# Tuning a minibinder against a cysteine-rich CPXCG protein

The target was a cysteine-rich CPXCG protein from Schleiferiaceae.

Target sequence: MEEFFFNCPYCYASVSILTEPLPGHYHYIEDCEVCCRPITLRYTVVLSPGGEVRILHFTATTDDEL

Starting binder: SLMKMYEKIKKKYKELLAKEPSEKDVKEFHDEVVEVMMKVDPKEAKETKKTIEERVKRMKHPESKLRDIFKLFFRFMKEMMKKANQ

Predicted complex (target, then binder):
């Protein structure tokens, strides 16, 4: 597992997630560890030839309002 | 060993996330994590436990609580494994 840091789209605090060394597309809601608001996360995990985890197409978005 | 303890908790974490975890699942996982940390380093375990409880009580979603508990456990165990290799 690797820790991946990003900024909360609500409070701008530096926060993190743990990423599995398992290739795939990930889409889920995570409560911010600082402000507790629901962050929508989307990203792709790929493995480099050396077995390093790489995060591609990472987005952290707020809930859209209608 | 430290690795065996880590893998046991990681396995439980993945099992709980693969279903729809309840608040009871969160409480039981928290208590198991604290028990393991107390066996490894009681001083650091008390500090990590305090941080977990302060953060988790404000969260709404059981999945987010589980992820945060495991993240703080991961940091704790990573530090303990680093010390053991010095």
């Amino acid at each position: 597992m690797e820790e991946f840091f990003f900024n909360c789209p609500y409070c701008y605090a530096s926060v993190s997630i743990l990423t599995e060394p398992l290739p795939g597309h990930y889409h889920y809601i995570e409560d911010c560890e600082v402000c507790c608001r629901p962050i929508t996360l989307r990203y792709t995990v790929v493995l480099s030839p050396g077995g390093e985890v790489r995060i591609l197409h990472f987005t952290a978005t707020t809930d859209d309002e209608l | 060993s430290l690795m065996k303890m880590y893998e046991k908790i990681k396995k439980k974490y993945k099992e709980l996330l693969a279903k729809e975890p309840s608040e009871k699942d969160v409480k039981e996982f928290h208590d198991e994590v604290v028990e393991v940390m107390m066996k490894v380093d009681p001083k650091e375990a008390k500090e990590t436990k305090k941080t977990i409880e302060e953060r988790v009580k404000r969260m709404k979603h059981p999945e987010s609580k589980l992820r945060d508990i495991f993240k703080l456990f991961f940091r704790f165990m990573k530090e303990m494994m680093k010390k053991a290799n010095q």

All structures and outcomes here were computed rather than measured, with each effect judged by comparing predicted interfaces.

## Helices 3 and 4 against the acidic strand

Round 1 made the binder changes Arg55Tyr + Arg58Met + Arg67Lys. On helix 3, Arg55 had formed a salt bridge with target Glu33 and Arg58 had rested on target Cys36, while Arg67 on helix 4 had lain against target Tyr28 and paired with Glu30. The variant ranked far worse than its parent, the best design up to that point. It could not be placed reliably on the target. Removing positive charge opposite an acidic surface may have hurt, but no single change could be blamed.

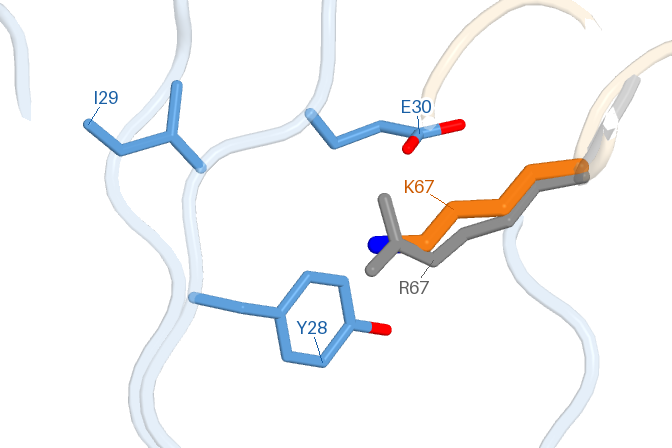
Arg67Lys overlaid on the parent's pose near target Tyr28, Ile29 and Glu30, with the old side chain gray, the new one orange and the target's residues blue. Each close-up shows one of several predicted models, with close polar atoms joined by dashes; a bond that most other predictions lack is treated as absent in the text.

Round 2 tried Ser64Thr + Lys71Arg + Phe74Met along helix 4. Ser64 had hydrogen-bonded to the backbone of target Asp31, Lys71 had reached target Ser16, Leu18 and Glu33, and Phe74 had covered target Met1 and Leu18. Predicted affinity was much lower. Again no dependable binding mode emerged, so there were no contacts to explain the loss.

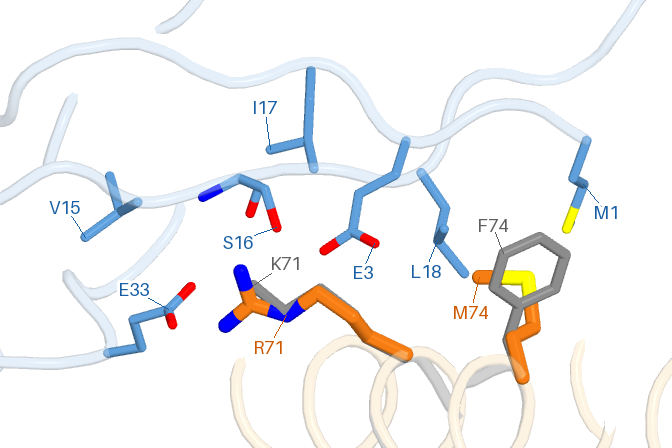
Lys71Arg + Phe74Met overlaid on the parent's pose, near target Met1, Ser16, Leu18 and Glu33.

Round 3 made one change on helix 4, Asp68Phe, where the aspartate had sat close to the negative charge of target Glu33. This was predicted to stabilize the complex, and the variant became the parent. The new ring lay against Glu33, and binder Arg55 traded its salt bridge with that residue for a hydrogen bond to its backbone. The gain probably came from relieving charge repulsion, from covering the aliphatic part of the glutamate, or from both.

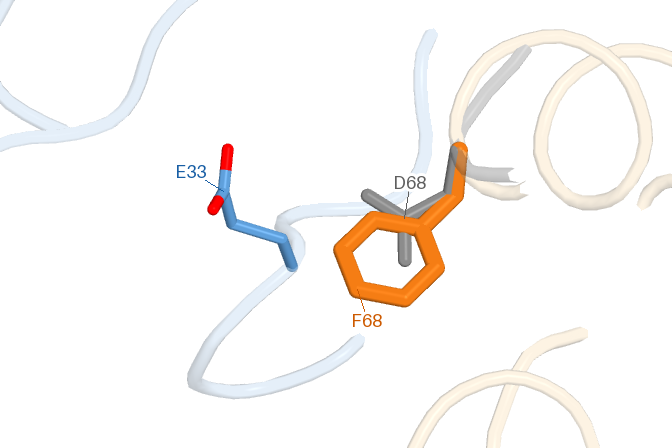
Asp68Phe beside target Glu33.

Round 4 combined Lys10Glu + Phe68Tyr + Lys71Phe. Lys10, on helix 1, had touched target Met1, Phe68 had covered target Glu33, and Lys71 had linked target Ser16, Leu18 and Glu33. The set was predicted to destabilize the complex severely, leaving the binder's position uncertain. A phenylalanine at 71 could supply neither the lysine's hydrogen bonds nor its salt bridge, a plausible cause that was not tested alone.

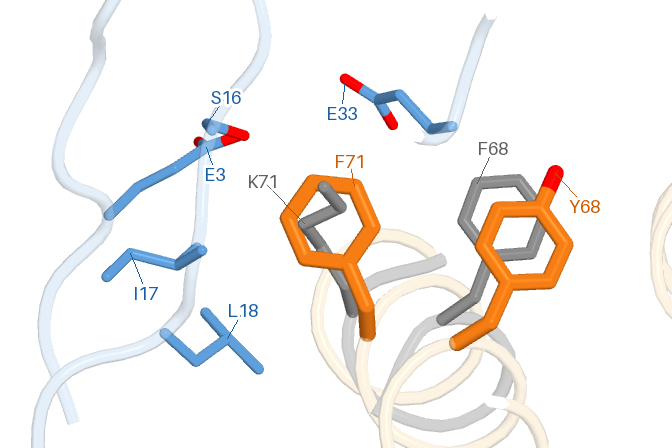
Lys71Phe + Phe68Tyr with target Glu3, Ser16, Leu18 and Glu33.

In round 5 the changes were Arg55His + Phe68Asn + Phe70Trp. Arg55 and Phe68 had both engaged target Glu33, and Phe70 on helix 4 had sat on target Met1 and Leu18. This design ranked worse. His55 leaned on Glu33 and Trp70 kept the old ring's partners, but Asn68 only grazed Glu33, and binder Lys10 left Met1. Thinner packing at position 68 may have contributed.

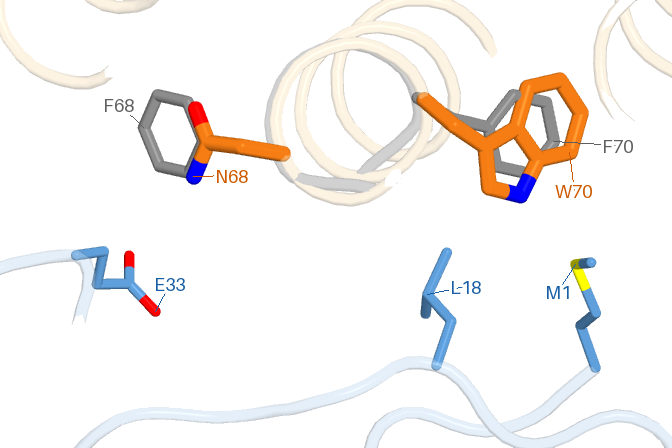
Phe70Trp + Phe68Asn with target Met1, Leu18 and Glu33.

## The loop at target Asp31 and the patch around Leu18

Round 6 introduced Arg58Gln + Ser64Asn + Phe74His. In the parent, Arg58 had touched target Cys36 and bonded to the backbone of Val34, Ser64 had bonded to the backbone of target Asp31, and Phe74 had rested on target Leu18. Predicted affinity fell steeply. Gln58 kept only the Cys36 contact, His74 reached Met1 and Leu18, and Asn64 bonded to the Asp31 side chain instead. Meanwhile Lys60 and His61, in the binder loop between helices 3 and 4, lost their hydrogen bonds to Asp31, suggesting that the larger residue at 64 had unseated the loop.

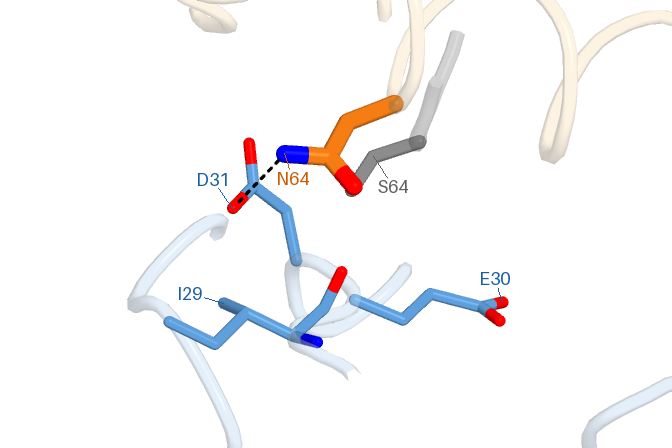
Ser64Asn with target Ile29, Glu30 and Asp31.

Round 7 tested Arg55Leu + Met59Arg + Phe70Tyr. Arg55 had bonded to the backbone of target Glu33, loop residue Met59 had lain across target Asp31 and Glu33, and Phe70 had covered target Met1 and Leu18. The result ranked far below the parent. Leu55 found no lasting partner, Tyr70 kept the same neighbours, and Arg59 turned toward target Cys36 and the backbone of Cys32. Binder Lys60 and His61 again lost their hydrogen bonds to Asp31, which seemed to outweigh the bonds gained elsewhere.

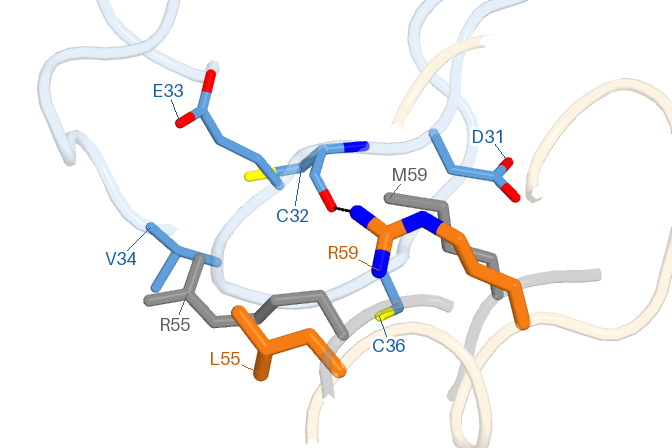
Met59Arg + Arg55Leu with target Asp31, Cys32, Glu33 and Cys36.

Round 8 brought Lys10Arg + Lys71Arg + Phe74Tyr. On the target, Lys10 had contacted Met1, Lys71 had spanned Ser16, Leu18 and Glu33, and Phe74 had met Leu18. Predicted affinity was lower. Arg10 stayed on Met1, Tyr74 added a bond to the Met1 backbone, and Arg71 gained a salt bridge to target Glu30 while giving up the bond to the Ser16 side chain. These contacts did not readily explain the decline.

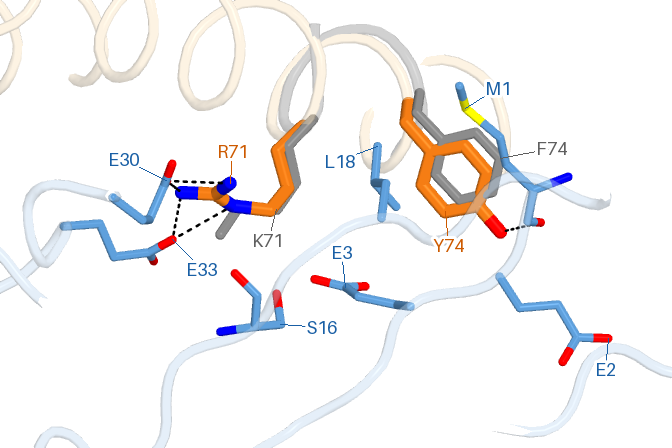
Lys71Arg + Phe74Tyr with target Met1, Ser16, Leu18, Glu30 and Glu33.

## Along the target strand from Tyr28 to Glu33

Round 9 examined Arg67Phe alone. The arginine had lain against target Tyr28, bonded to the backbone of Ile29 and formed a salt bridge with Glu30. The change was predicted to destabilize the complex greatly. Phe67 touched Tyr28 and Glu30 but could make neither polar interaction, and binder His61 lost its backbone bond and packing with target Asp31. Bulk alone was apparently no substitute for the guanidinium group.

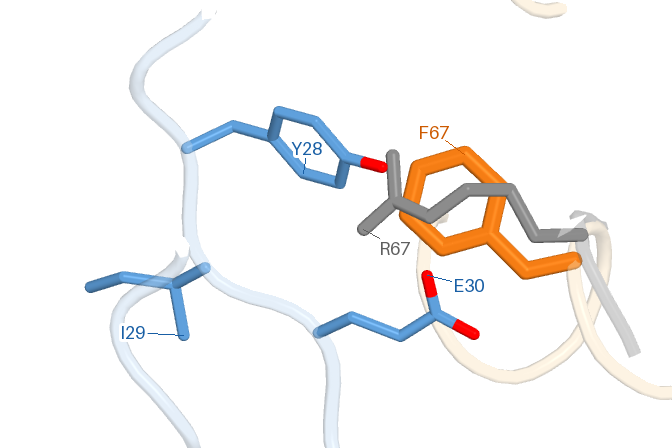
Arg67Phe with target Tyr28, Ile29 and Glu30.

Lys10Phe + Met59Tyr + Phe68Ala followed in round 10. Lys10 had touched target Met1, Met59 had spanned target Asp31 and Glu33, and Phe68 had also met Glu33. The variant ranked much worse. Phe10 stayed on Met1, Tyr59 lay on Asp31 and target Cys36, and Ala68 fell short of the target. The backbone bonds from binder Lys60 and His61 to Asp31 disappeared, so a disturbed loop and the missing ring at 68 were both reasonable suspects.

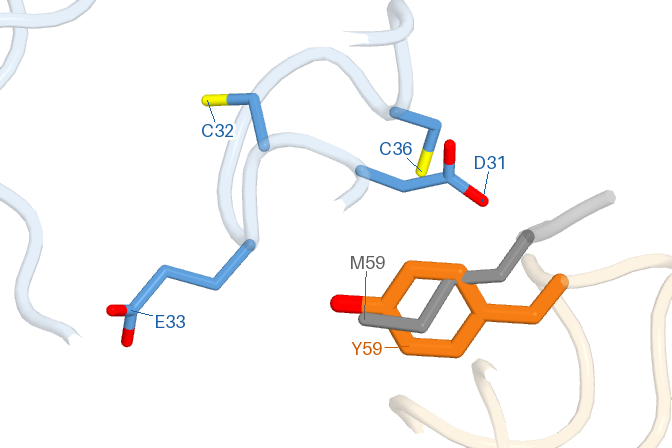
Met59Tyr with target Asp31, Cys32, Glu33 and Cys36.

Round 11 applied Tyr6Leu + Tyr13Phe + His61Asn. On helix 1, Tyr6 had brushed target Met1 and Tyr13 had rested on it, while His61 had held target Asp31 through both backbone and side chain. Predicted affinity dropped. Leu6 and Phe13 made no persistent contact, and Asn61 only skimmed target Ile29 and Asp31. Binder Lys60 and Arg67 also lost their polar links to this strand, as if the histidine had helped keep its neighbours in register.

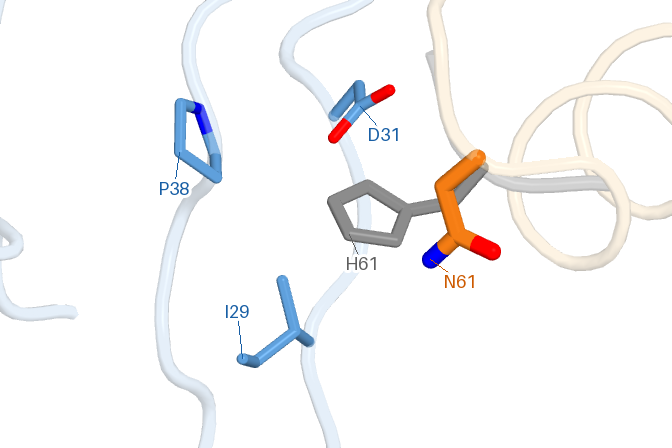
His61Asn with target Ile29, Asp31 and Pro38.

Round 12 comprised Lys10Met + Lys43Glu + Arg55Asn. Lys10 had contacted target Met1, Arg55 had bonded to the backbone of target Glu33, and Lys43 on helix 3 had no regular partner. Together the changes were predicted to destabilize the complex. Met10 and Asn55 made only glancing contacts, Glu43 remained unengaged, and binder Arg67 lost its bond to target Ile29. Every change removed positive charge, which probably suited this acidic target poorly.

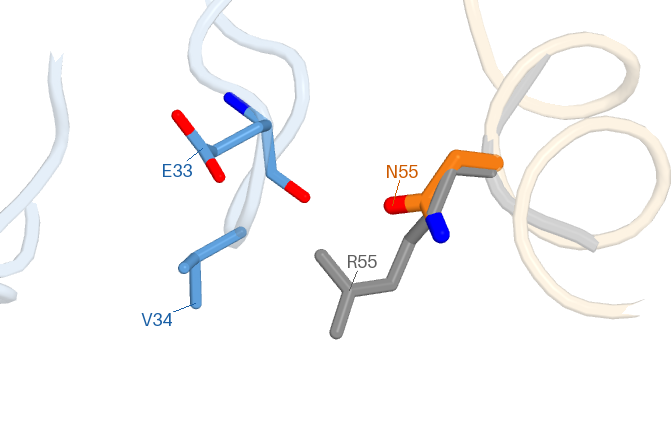
Arg55Asn with target Glu33 and Val34.

Round 13 made Arg67Asn, replacing the side chain that had spanned target Tyr28, Ile29 and Glu30. It ranked worse than the parent. Asn67 touched and hydrogen-bonded to Glu30, but lacked the charge for a salt bridge and no longer reached Tyr28 or Ile29. The surviving polar link may explain why it cost less than phenylalanine had.

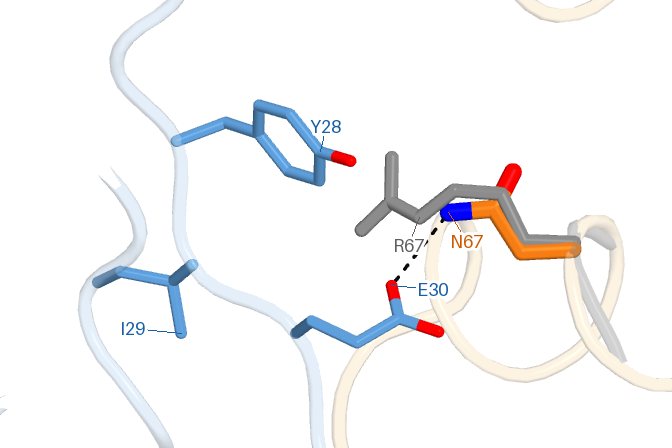
Arg67Asn with target Tyr28, Ile29 and Glu30.

## Helix 1, the loop and its junction with helix 4

Round 14 tried Glu15Ala on helix 1, where the glutamate had made no sustained contact with the target. Predicted affinity was essentially unchanged, and the parent was kept. The alanine made none either, consistent with a position outside the interface.

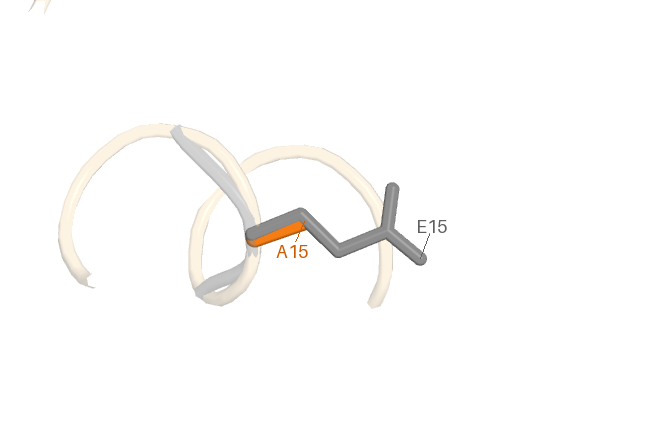
Glu15Ala, with no target residue near enough to be drawn.

Round 15 joined Met59Asp + Phe68Arg + Phe70Leu. Met59 had covered target Asp31 and Glu33, Phe68 had shared Glu33, and Phe70 had sat on target Met1 and Leu18. The design ranked far worse and gave no trustworthy docking geometry. An aspartate at 59 would face the target's carboxylates, so repulsion was plausible, though the loss of either aromatic ring could also have mattered.

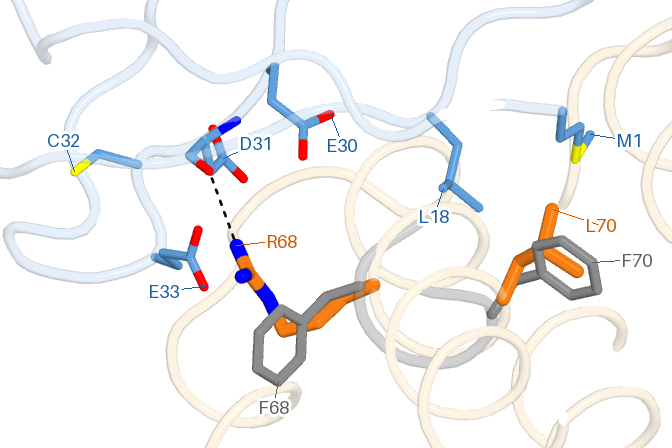
Phe70Leu + Phe68Arg with target Met1, Leu18, Glu30 and Glu33.

Round 16 made the single change His61Phe, at the loop residue that had lain against target Asp31 and hydrogen-bonded to it. Predicted affinity was far lower. Phe61 did not stay in touch with the target, and binder Arg58 lost its bond to the backbone of target Val34. Taken with the asparagine variant, this suggested that the site needed both the shape of the imidazole and its hydrogen bonding.

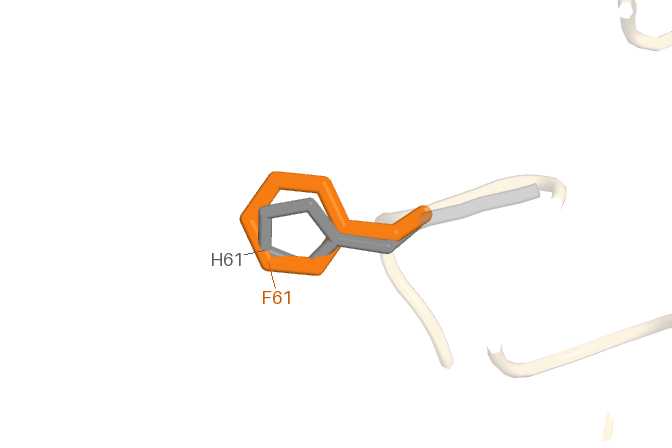
His61Phe with the parent overlaid on the new pose, and no target residue near enough to be drawn.

Round 17 altered the start of helix 4 with Pro62Leu + Glu63Pro + Leu66Ile. None of the old residues had held a contact with the target. The combination was predicted to stabilize the complex and was carried forward. The new residues also stayed clear of the target, but binder Met59 now reached target Cys36 and His61 reached target Ile29. Binder Arg58 lost its bond to target Val34, as did Lys71 to the side chain of target Ser16. Moving the proline may have seated the preceding loop better, though the contacts did not settle the cause and no change was isolated.

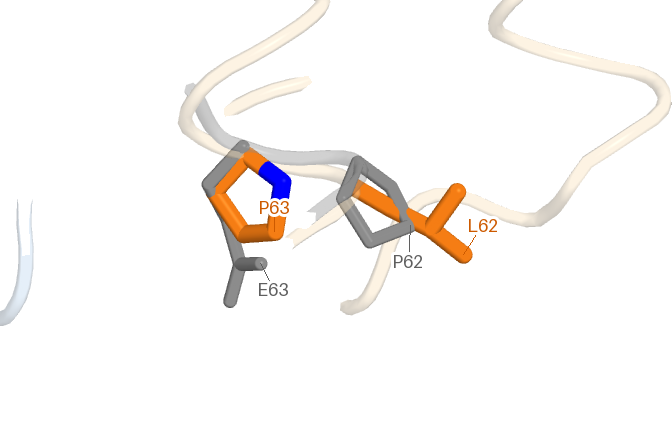
Pro62Leu + Glu63Pro, with no target residue near enough to be drawn.

## The whole interface

The best design came from round 17. It carried Pro62Leu + Glu63Pro + Leu66Ile + Asp68Phe, ranked far better than the starting binder, and had a confidently predicted interface.

Final binder: SLMKMYEKIKKKYKELLAKEPSEKDVKEFHDEVVEVMMKVDPKEAKETKKTIEERVKRMKHLPSKIRFIFKLFFRFMKEMMKKANQ

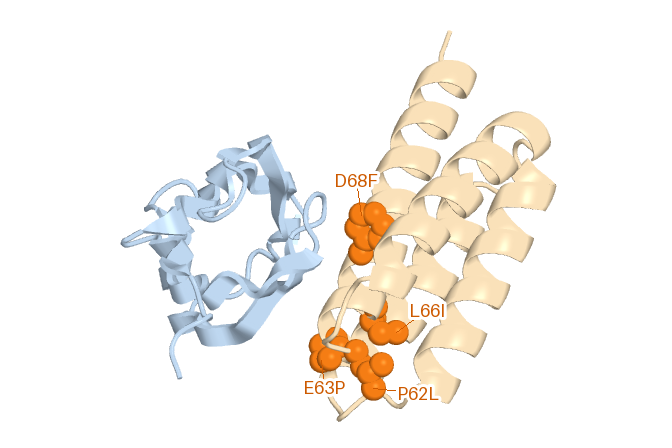
The whole final complex, with the target pale blue, the binder pale orange and the side chains that differ from the start shown as orange spheres.

The predictions favored a binder fitted closely to the target's acidic strand. At its centre, the Lys60 backbone, histidine at 61 and a small serine at 64 hydrogen-bonded to target Asp31, with a flexible methionine at 59 alongside. Position 67 called for arginine, which had the length, donors and charge to engage target Tyr28, Ile29 and Glu30 together. At 68, phenylalanine did better against target Glu33 than aspartate. The evidence was firmest at 61, 67 and 68, each of which was changed alone.

Around this centre, the favored design kept Phe70 and Phe74 on the target's hydrophobic patch at Leu18, and Arg55 and Arg58 by target Glu33 and Cys36. Basic side chains met the surrounding carboxylates: Lys71 paired with target Glu33, Arg75 with target Glu3 and Glu33, and Lys14 with target Glu20. These positions were changed only in combination or not at all, so their requirements remained less certain.

The predictions argued against placing acids opposite the target's carboxylates, stripping positive charge from the binding face, or gaining new contacts at the expense of the loop's hydrogen bonds to Asp31. They did reward reworking the start of helix 4, just beyond that loop, while leaving those bonds intact.